Client: My target is a DUF1905 domain-containing protein from Bacteroidota: MVSFIATLLQFDKQGEKTGWTYIEIPADIAGKIKPGNKKSFRVKGKLDNFSIKAVSVLPMGGGNFILAVNATMRKGIGKRKGAMVKVQLQEDKAEIKLNADLLACLQEDPDAQTHFNKLPKGHQQYFSKWIESAKTEPTKTNRLTKALVALGKGWGFSEMMRAAKKDKEGF

My starting nanobody is: EVQLVESGGGLVQPGGSLRLSCVGSGRNYRLPNVGWYRQAPGQEPEFLARIIGDDFTAYADSVKGRFTISRDLAKSTVYLQMDYLKPEDTAVYYCNAVDAETNEDAWGQGTQVTVSS

The predicted pose of the binder on its target:
């Protein structure tokens, strides 16, 4: 667990209003959390007394990172841009929770599995989250089927969604 | 949801240039934070460049001075200009957009860049 003080920053540029609130994680602090790492990773800990987990930190080059402080976090700490926040972070090494049915089906489809394993981790999770977000079992099964067909064709998630819309027109 | 499409990849000789495009669409197509990554076979994606808002940019040391990220907000497009390309730049290039409020991200399908004689 690494502790430091950070200022809540908001991206303000002439003529631009993003509303993006973040804290900077300098390279020396990031190196204490996950030594030798320059790729995005997940953290857990606290902003003041507000607990966070599974939050991605994003690389900015040179070993520096940022952590987005969303509306839920800001409400939890009761602070806005310019305020100082006590930050306590460690790497969140929790295993990636990919949809179990997707993984099981991929084991039976070597071509789809090979393609899936080549995708970036975030892209893998996009398929999994989409399947899990289904509120009914028929919708979940339909999404699983579409994902497997697309992965067997060597497609990514965006390609699958575009092709699925076109295929509906053909039915 | 956000949908991203990369384009502009291809075969190029060492020392050449390519310009990649990442076009966003959907409900939140104005993406305040877009990053470019590349992935060689069997490796984790490598961060290359990031643009936040209109013109705040950051680069990995490996591409600083050779790659330039930019955006056209009217077209919902982020560009990666790649100059002085080397064989080691051969990879699939992905754009990634992150929603600051939901912490959800979106990835494009990737575009292949091959630098070879």
């Amino acid at each position: 667990m690494v502790s430091f003080i950070a200022t809540l920053l908001q991206f303000d540029k002439q003529g631009e209003k993003t509303g993006w609130t973040y804290i900077e994680i300098p390279a020396d602090i990031a190196g204490k959390i996950k030594p030798g790492n320059k790729k995005s990773f997940r953290v857990k800990g606290k902003l003041d007394n507000f607990s966070i987990k599974a939050v991605s930190v994003l690389p900015m080059g040179g070993g520096n990172f940022i952590l987005a402080v969303n509306a839920t976090m800001r409400k939890g700490i009761g602070k806005r841009k310019g305020a100082m926040v006590k930050v306590q972070l460690q790497e969140d090494k929790a295993e990636i929770k990919l949809n179990a049915d997707l993984l099981a089906c991929l084991q039976e489809d070597p071509d789809a599995q090979t393609h899936f394993n080549k995708l970036p981790k975030g892209h893998q999770q996009y398929f999994s989250k989409w399947i899990e977000s289904a509120k009914t079992e028929p919708t979940k099964t339909n999404r699983l089927t579409k994902a497997l067909v697309a992965l067997g064709k060597g497609w990514g998630f965006s390609e699958m969604m575009r092709a699925a819309k076109k295929d509906k027109e053909g039915f | 949801e956000v949908q991203l499409v990369e384009s502009g990849g291809g075969l190029v000789q060492p020392g050449g240039s390519l310009r990649l495009s990442c076009v966003g669409s959907g409900r939140n197509y104005r993406l305040p934070n877009v990053g470019w990554y590349r992935q060689a076979p069997g490796q984790e994606p490598e961060f290359l460049a990031r643009i936040i808002g209109d013109d705040f940019t950051a680069y990995a040391d490996s591409v600083k001075g050779r790659f330039t990220i930019s955006r056209d907000l009217a077209k919902s497009t982020v560009y990666l200009q790649m100059d002085y390309l080397k064989p080691e730049d051969t990879a699939v290039y992905y754009c990634n957009a992150v929603d600051a409020e939901t912490n959800e991200d979106a990835w494009g399908q990737g575009t292949q860049v091959t630098v070879s004689s």

Where does it sit?

Consultant: All structures and binding outcomes here are computed, not measured. Numbering runs sequentially along each chain, without an antibody scheme. The nanobody's CDRs cover target Phe11, Trp20, Leu58 and Met60 and reach Asn70, while its framework meets helices around His123 and Ser158.

Client: Would Ile52→Trp be a step backward?

Consultant: Yes, predicted binding worsens sharply. In CDR2, Ile52 rests against target Phe11 and Met60. The variant has no reliable pose, so I can only infer that tryptophan is too bulky there. The starting design remains the parent.

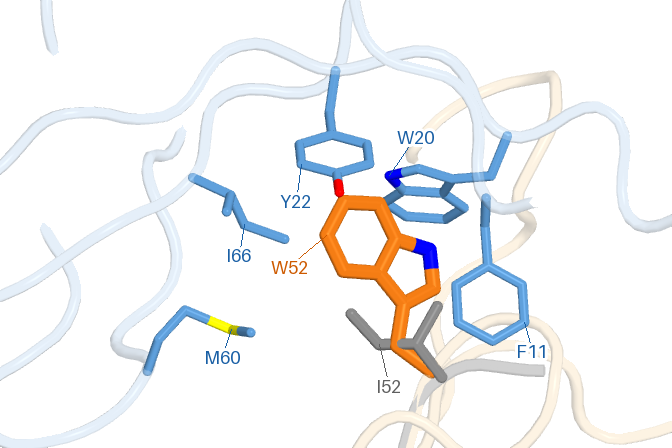
Ile52→Trp laid onto the parent's pose near target Phe11 and Met60, with the old side chain gray, the new orange and target residues blue. Throughout, dashed lines are the polar contacts of just the one model drawn; the discussion ignores those that don't recur across predictions.

Client: What does Asn33→Ile/Glu101→Val do to binding?

Consultant: Nothing notable is predicted, so the parent stays. CDR1 position 33 trades target Trp20 for Phe11. In CDR3, valine gives up Glu101's hydrogen bonds to target Asn70 and Ala71 and its salt bridge with Arg74. Either those matter little or isoleucine compensates.

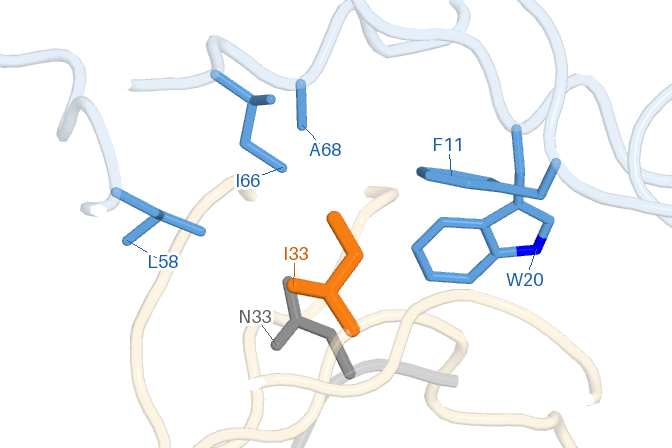
Asn33→Ile near target Phe11 and Trp20.

Client: Does Arg50→Trp/Phe56→Asp give the target a stronger partner?

Consultant: No, a far weaker one is predicted. In the parent's CDR2, Arg50 lies along target Leu58 and Met60 and hydrogen-bonds to Pro59's backbone, while Phe56 covers Phe11 and Met60. No dependable pose emerges. Losing that bond or putting charge against hydrophobic residues could be responsible.

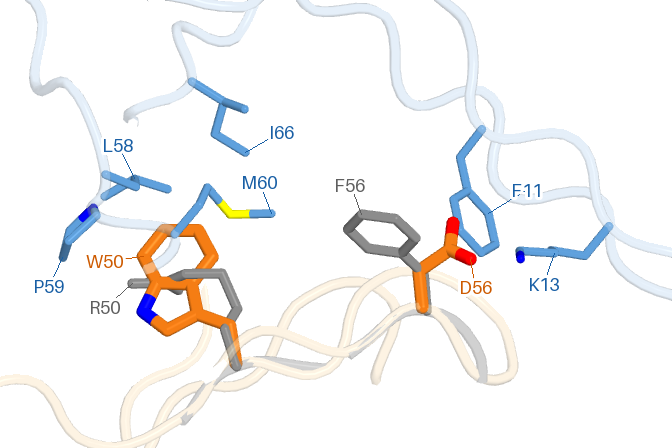
Arg50→Trp/Phe56→Asp laid onto the parent's pose near target Phe11, Pro59 and Met60.

Client: How does Gly53→Asn/Ala106→Tyr change affinity?

Consultant: It probably leaves it unchanged, by the predictions. CDR2's Asn53 adds a hydrogen bond to the backbone of target Phe11, which glycine only grazes. CDR3's Tyr106 skims target Tyr126, as alanine does. The extra bond brings no evident benefit, and neither edit is kept.

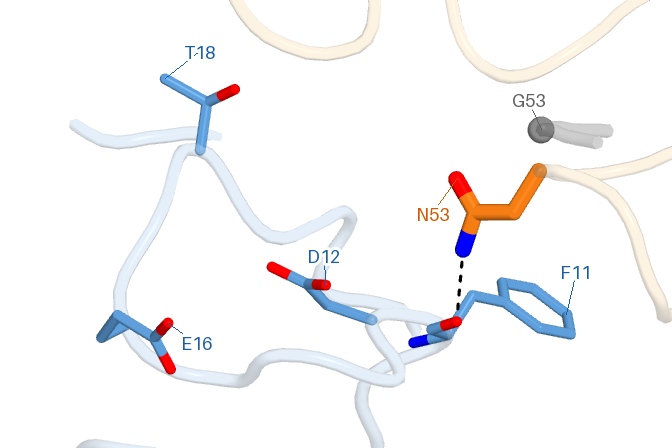
Gly53→Asn near target Phe11 and Asp12.

Client: Tell me whether Phe56→Arg/Ala58→Gly raises, lowers or preserves binding.

Consultant: It raises predicted binding, making this the parent. Arg56 still lies against target Phe11 and Met60, and its charged tip pairs with Glu24. Neighboring Gly58 mostly withdraws from target Met60. Elsewhere, binder Ile52 reaches target Ile66, and binder Glu104 pairs with target Lys129. Neither edit can take sole credit.

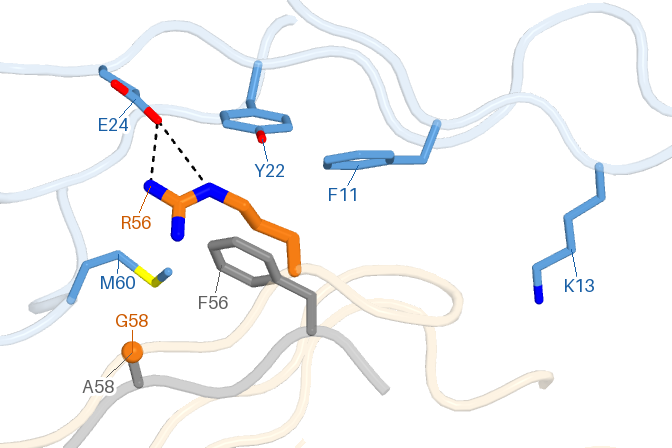
Phe56→Arg/Ala58→Gly near target Phe11, Glu24 and Met60.

Client: Would Val98→Phe set the binder back?

Consultant: No, it is a predicted step forward, and is kept. In CDR3, valine touches target Leu58; phenylalanine spans Ser56 too, plausibly filling spare room over that strand. Binder Ala100 and Asn103 gain hydrogen bonds to target Asn70 and Ala54, respectively, while binder Glu101 loses its Asn70 bond and Arg74 salt bridge.

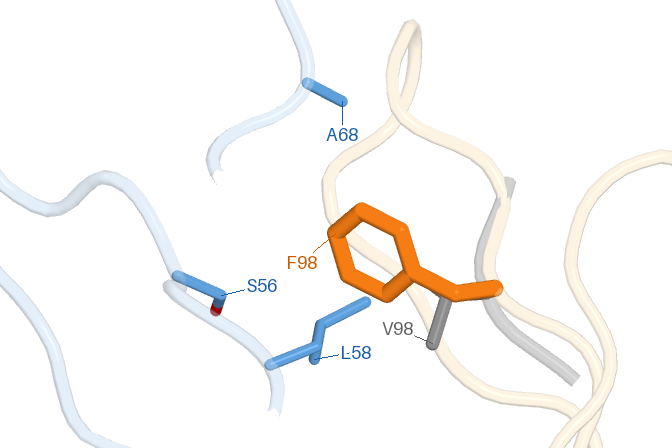
Val98→Phe near target Ser56 and Leu58.

Client: What does Asn103→Lys do?

Consultant: It weakens predicted binding. CDR3's Asn103 hydrogen-bonds to the backbone of target Ala54 and Ser56, whereas lysine merely brushes Lys53, Val55 and Asn70. Salt bridges from binder Arg30 and Asp54 also vanish. A short amide seems to suit this exposed backbone better than a long, positive side chain, so Asn103 stays.

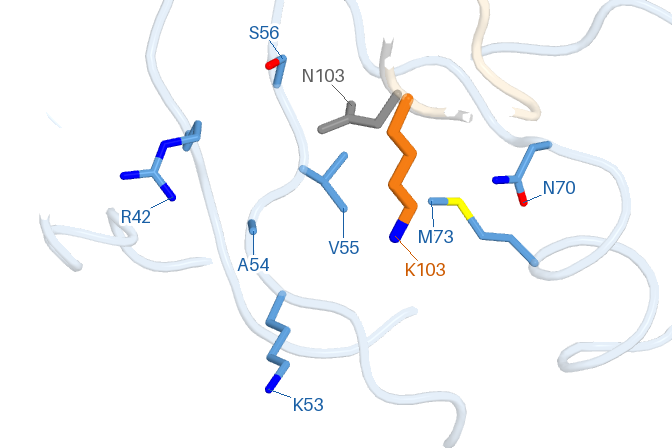
Asn103→Lys near target Lys53, Ala54 and Ser56.

Client: Does Asp54→Asn/Gly58→Arg make a stronger partner?

Consultant: No, a much weaker one in the predictions, with no trustworthy pose. The parent's Asp54, in CDR2, touches target Phe11 and pairs with Lys13, a salt bridge asparagine cannot make. Arginine in place of tiny Gly58 may crowd target Met60. Either could contribute.

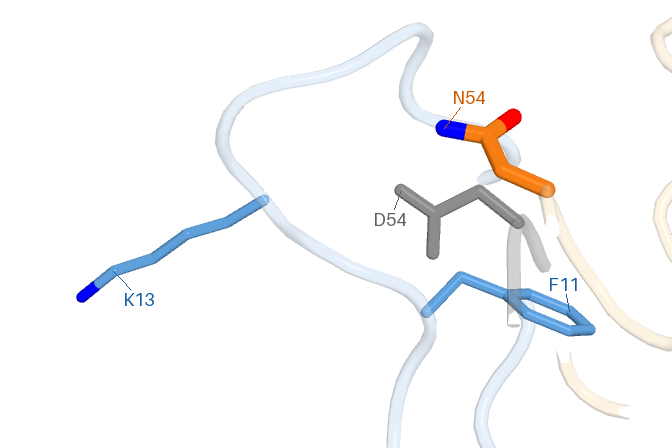
Asp54→Asn near target Phe11 and Lys13.

Client: How does Arg56→Phe/Ala106→Pro affect affinity?

Consultant: Modelled affinity is essentially unchanged, so the parent stands. Phe56 gives up the salt bridge to target Glu24 but covers Phe11 alongside Met60. Pro106 settles against target Tyr126 and adds a backbone hydrogen bond to it. The salt bridge therefore looks replaceable, at least alongside this proline.

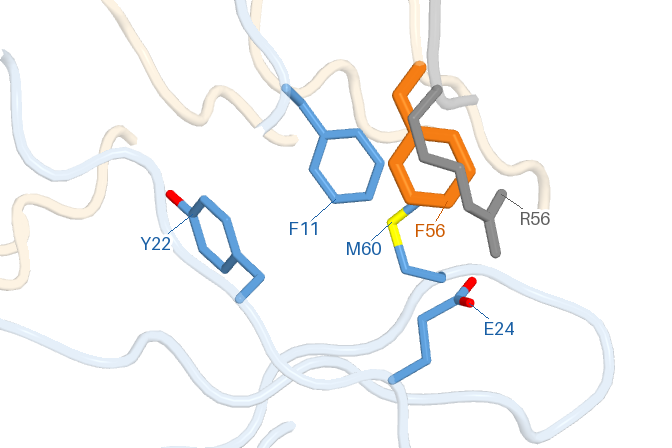
Arg56→Phe near target Phe11, Glu24 and Met60.

Client: Does Asn28→Thr raise, lower or preserve binding?

Consultant: It preserves predicted binding. Neither side chain at this CDR1 position makes lasting contact with the target, which likely explains the indifference. Asn28 stays.

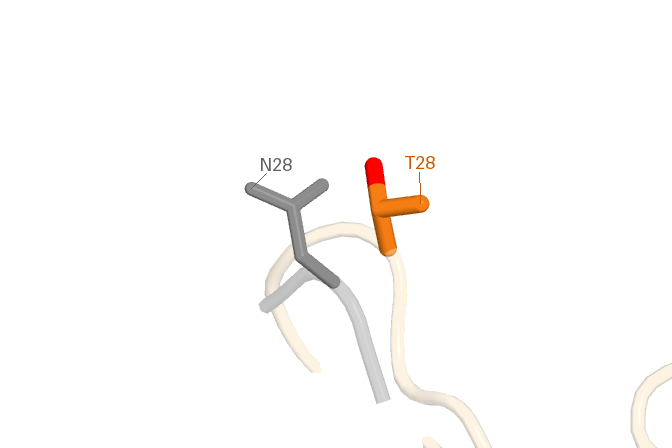
Asn28→Thr, with no target residue close enough to draw.

Client: Would Arg50→Val/Arg56→His be a step backward?

Consultant: Yes, modelled binding worsens. Val50 retains target Met60 but loses Leu58 and the hydrogen bond to Pro59. His56 touches target Phe11, giving up Glu24 and Met60. Both designs that replace Arg50 fare worse, suggesting its reach matters, though both also alter binder position 56.

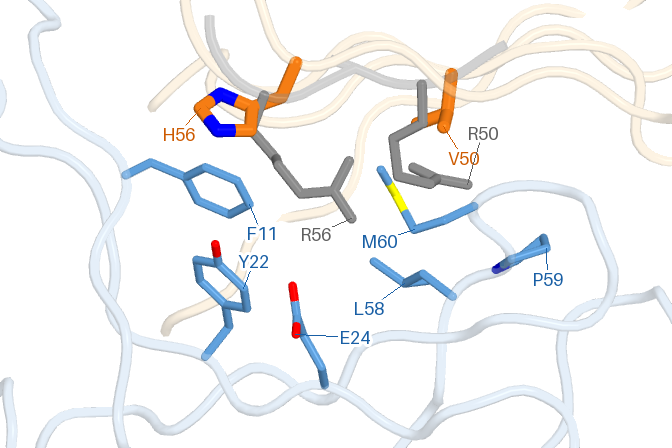
Arg50→Val/Arg56→His near target Glu24, Leu58, Pro59 and Met60.

Client: What does Pro32→Gln/Thr57→Met do to binding?

Consultant: Predicted binding holds steady. CDR1's Gln32 leans on target Trp20 as proline does, and CDR2's Met57 stays at the fringe of target Met60, like threonine. With similar contacts, the parent is retained.

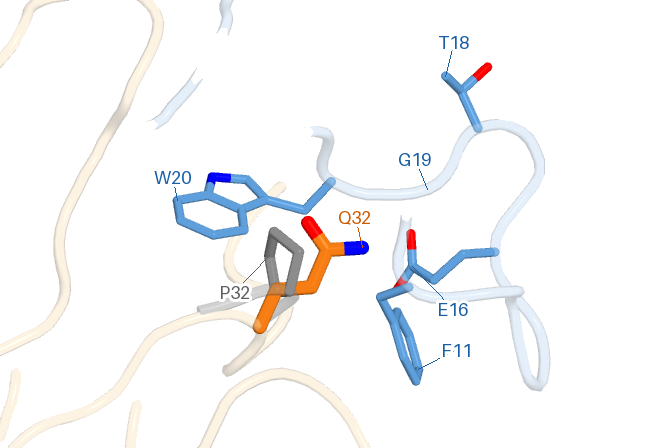
Pro32→Gln near target Thr18 and Trp20.

Client: Does Arg30→Gln/Glu101→Gly give the target a stronger partner?

Consultant: No, an equivalent one is predicted. CDR1 loses Arg30's salt bridge with target Glu16, and Gly101 loses the hydrogen bond to target Ala71. Binder Asp54 also leaves target Lys13, while binder Pro32 gains target Phe11. These polar links appear dispensable, but the parent stays.

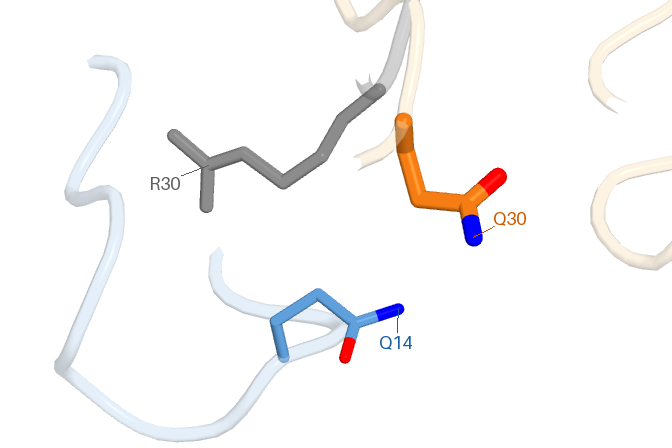
Arg30→Gln near target Gln14, with the old binder laid onto the new pose.

Client: How does Pro32→Leu/Asp99→Glu change affinity?

Consultant: It probably stays level, according to the predictions. Leu32 adds target Thr18 to the Trp20 contact, while CDR3 position 99 makes no persistent contact with either acid. Binder Asp54 again loses target Lys13, and binder Arg56 leaves Met60. Neither edit carries forward.

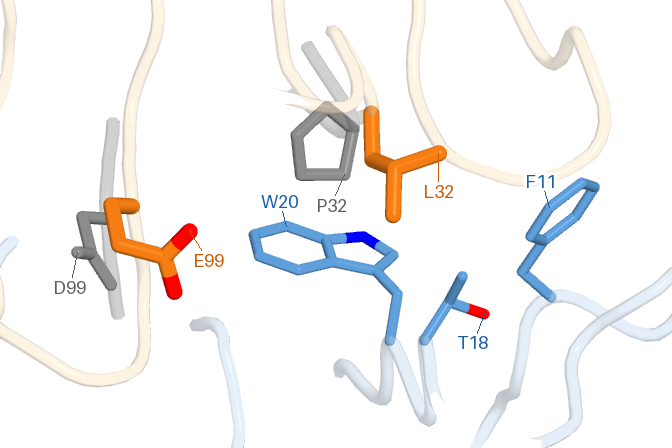
Pro32→Leu/Asp99→Glu, with target Phe11, Thr18 and Trp20.

Client: Tell me whether Glu101→Met/Ala106→Leu raises, lowers or preserves binding.

Consultant: It preserves computed binding, leaving the parent in place. Met101 drops the bond to target Ala71 and scarcely reaches Asn70, while Leu106 sits more fully against target Tyr126 than alanine does. Both positions look permissive.

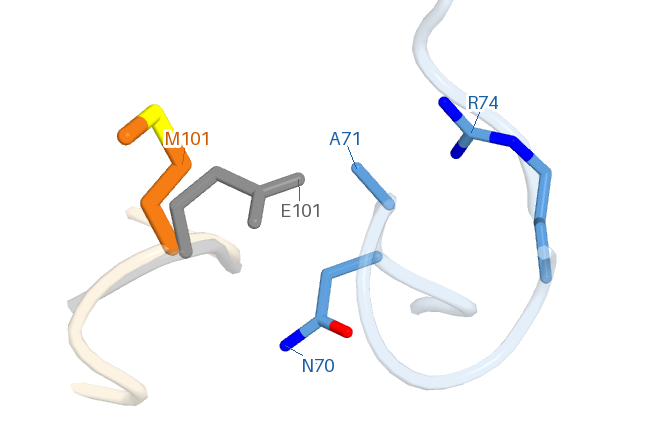
Glu101→Met near target Asn70 and Ala71.

Client: Would Asn33→Phe/Asp54→Ser be a step backward?

Consultant: No, a predicted step forward, and both edits are kept. Asn33 touches target Trp20, whereas Phe33 nestles among Phe11, Tyr22, Leu58, Ile66 and Ala68. Ser54 exchanges contacts with target Phe11 and Lys13 for a hydrogen bond to Asp12. The ring plausibly fills a hydrophobic hollow that isoleucine only edges into, though serine's share cannot be separated.

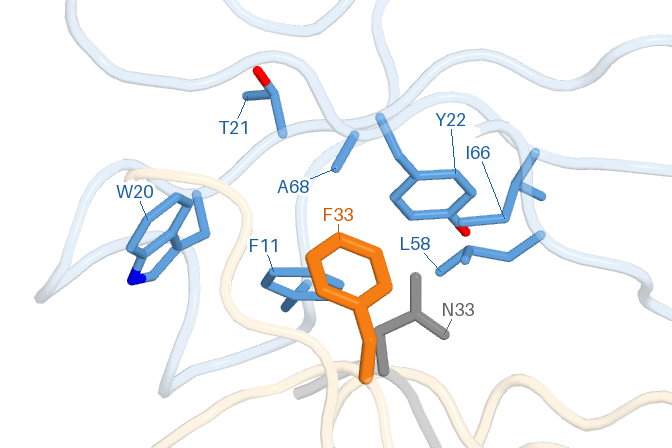
Asn33→Phe near target Phe11, Tyr22, Leu58, Ile66 and Ala68.

Client: Which design is best overall?

Consultant: That one, carrying Asn33→Phe/Asp54→Ser/Phe56→Arg/Ala58→Gly/Val98→Phe. Its predicted binding is far better than the starting design's, and its interface is modelled with confidence.

Its sequence is: EVQLVESGGGLVQPGGSLRLSCVGSGRNYRLPFVGWYRQAPGQEPEFLARIIGSDRTGYADSVKGRFTISRDLAKSTVYLQMDYLKPEDTAVYYCNAFDAETNEDAWGQGTQVTVSS

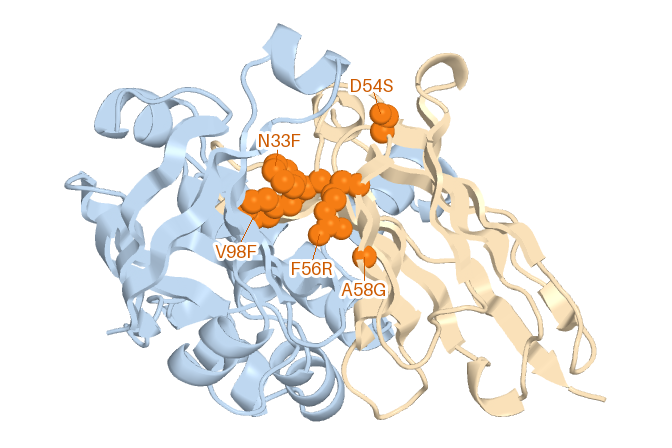
The final complex, target pale blue and binder pale orange, with side chains that differ from the start as orange spheres.

Client: What does this target want from a binder?

Consultant: The predictions favor well-fitted hydrophobic cover of the target's strands and nearby Phe11. On the binder, that means phenylalanine at 98 over target Ser56 and Leu58, isoleucine at 52 against Phe11 and Met60, and phenylalanine at 33 beside Tyr22 and Ile66, the last supported only together with Ser54.

They also favor hydrogen bonds to the target's backbone from binder Asn103 and, less conclusively, Arg50. Binder position 56 accepts arginine or phenylalanine against target Met60, with a small residue at binder 58. The framework, including Trp107, supplies contacts to the target's helices.

Avoid tryptophan at binder 52 and lysine at 103, and be wary of replacing Arg50 or combining Asn54 with Arg58. Binder positions 28, 30, 32, 53, 57, 99, 101 and 106 tolerate the substitutions tried, but show no predicted gain from them.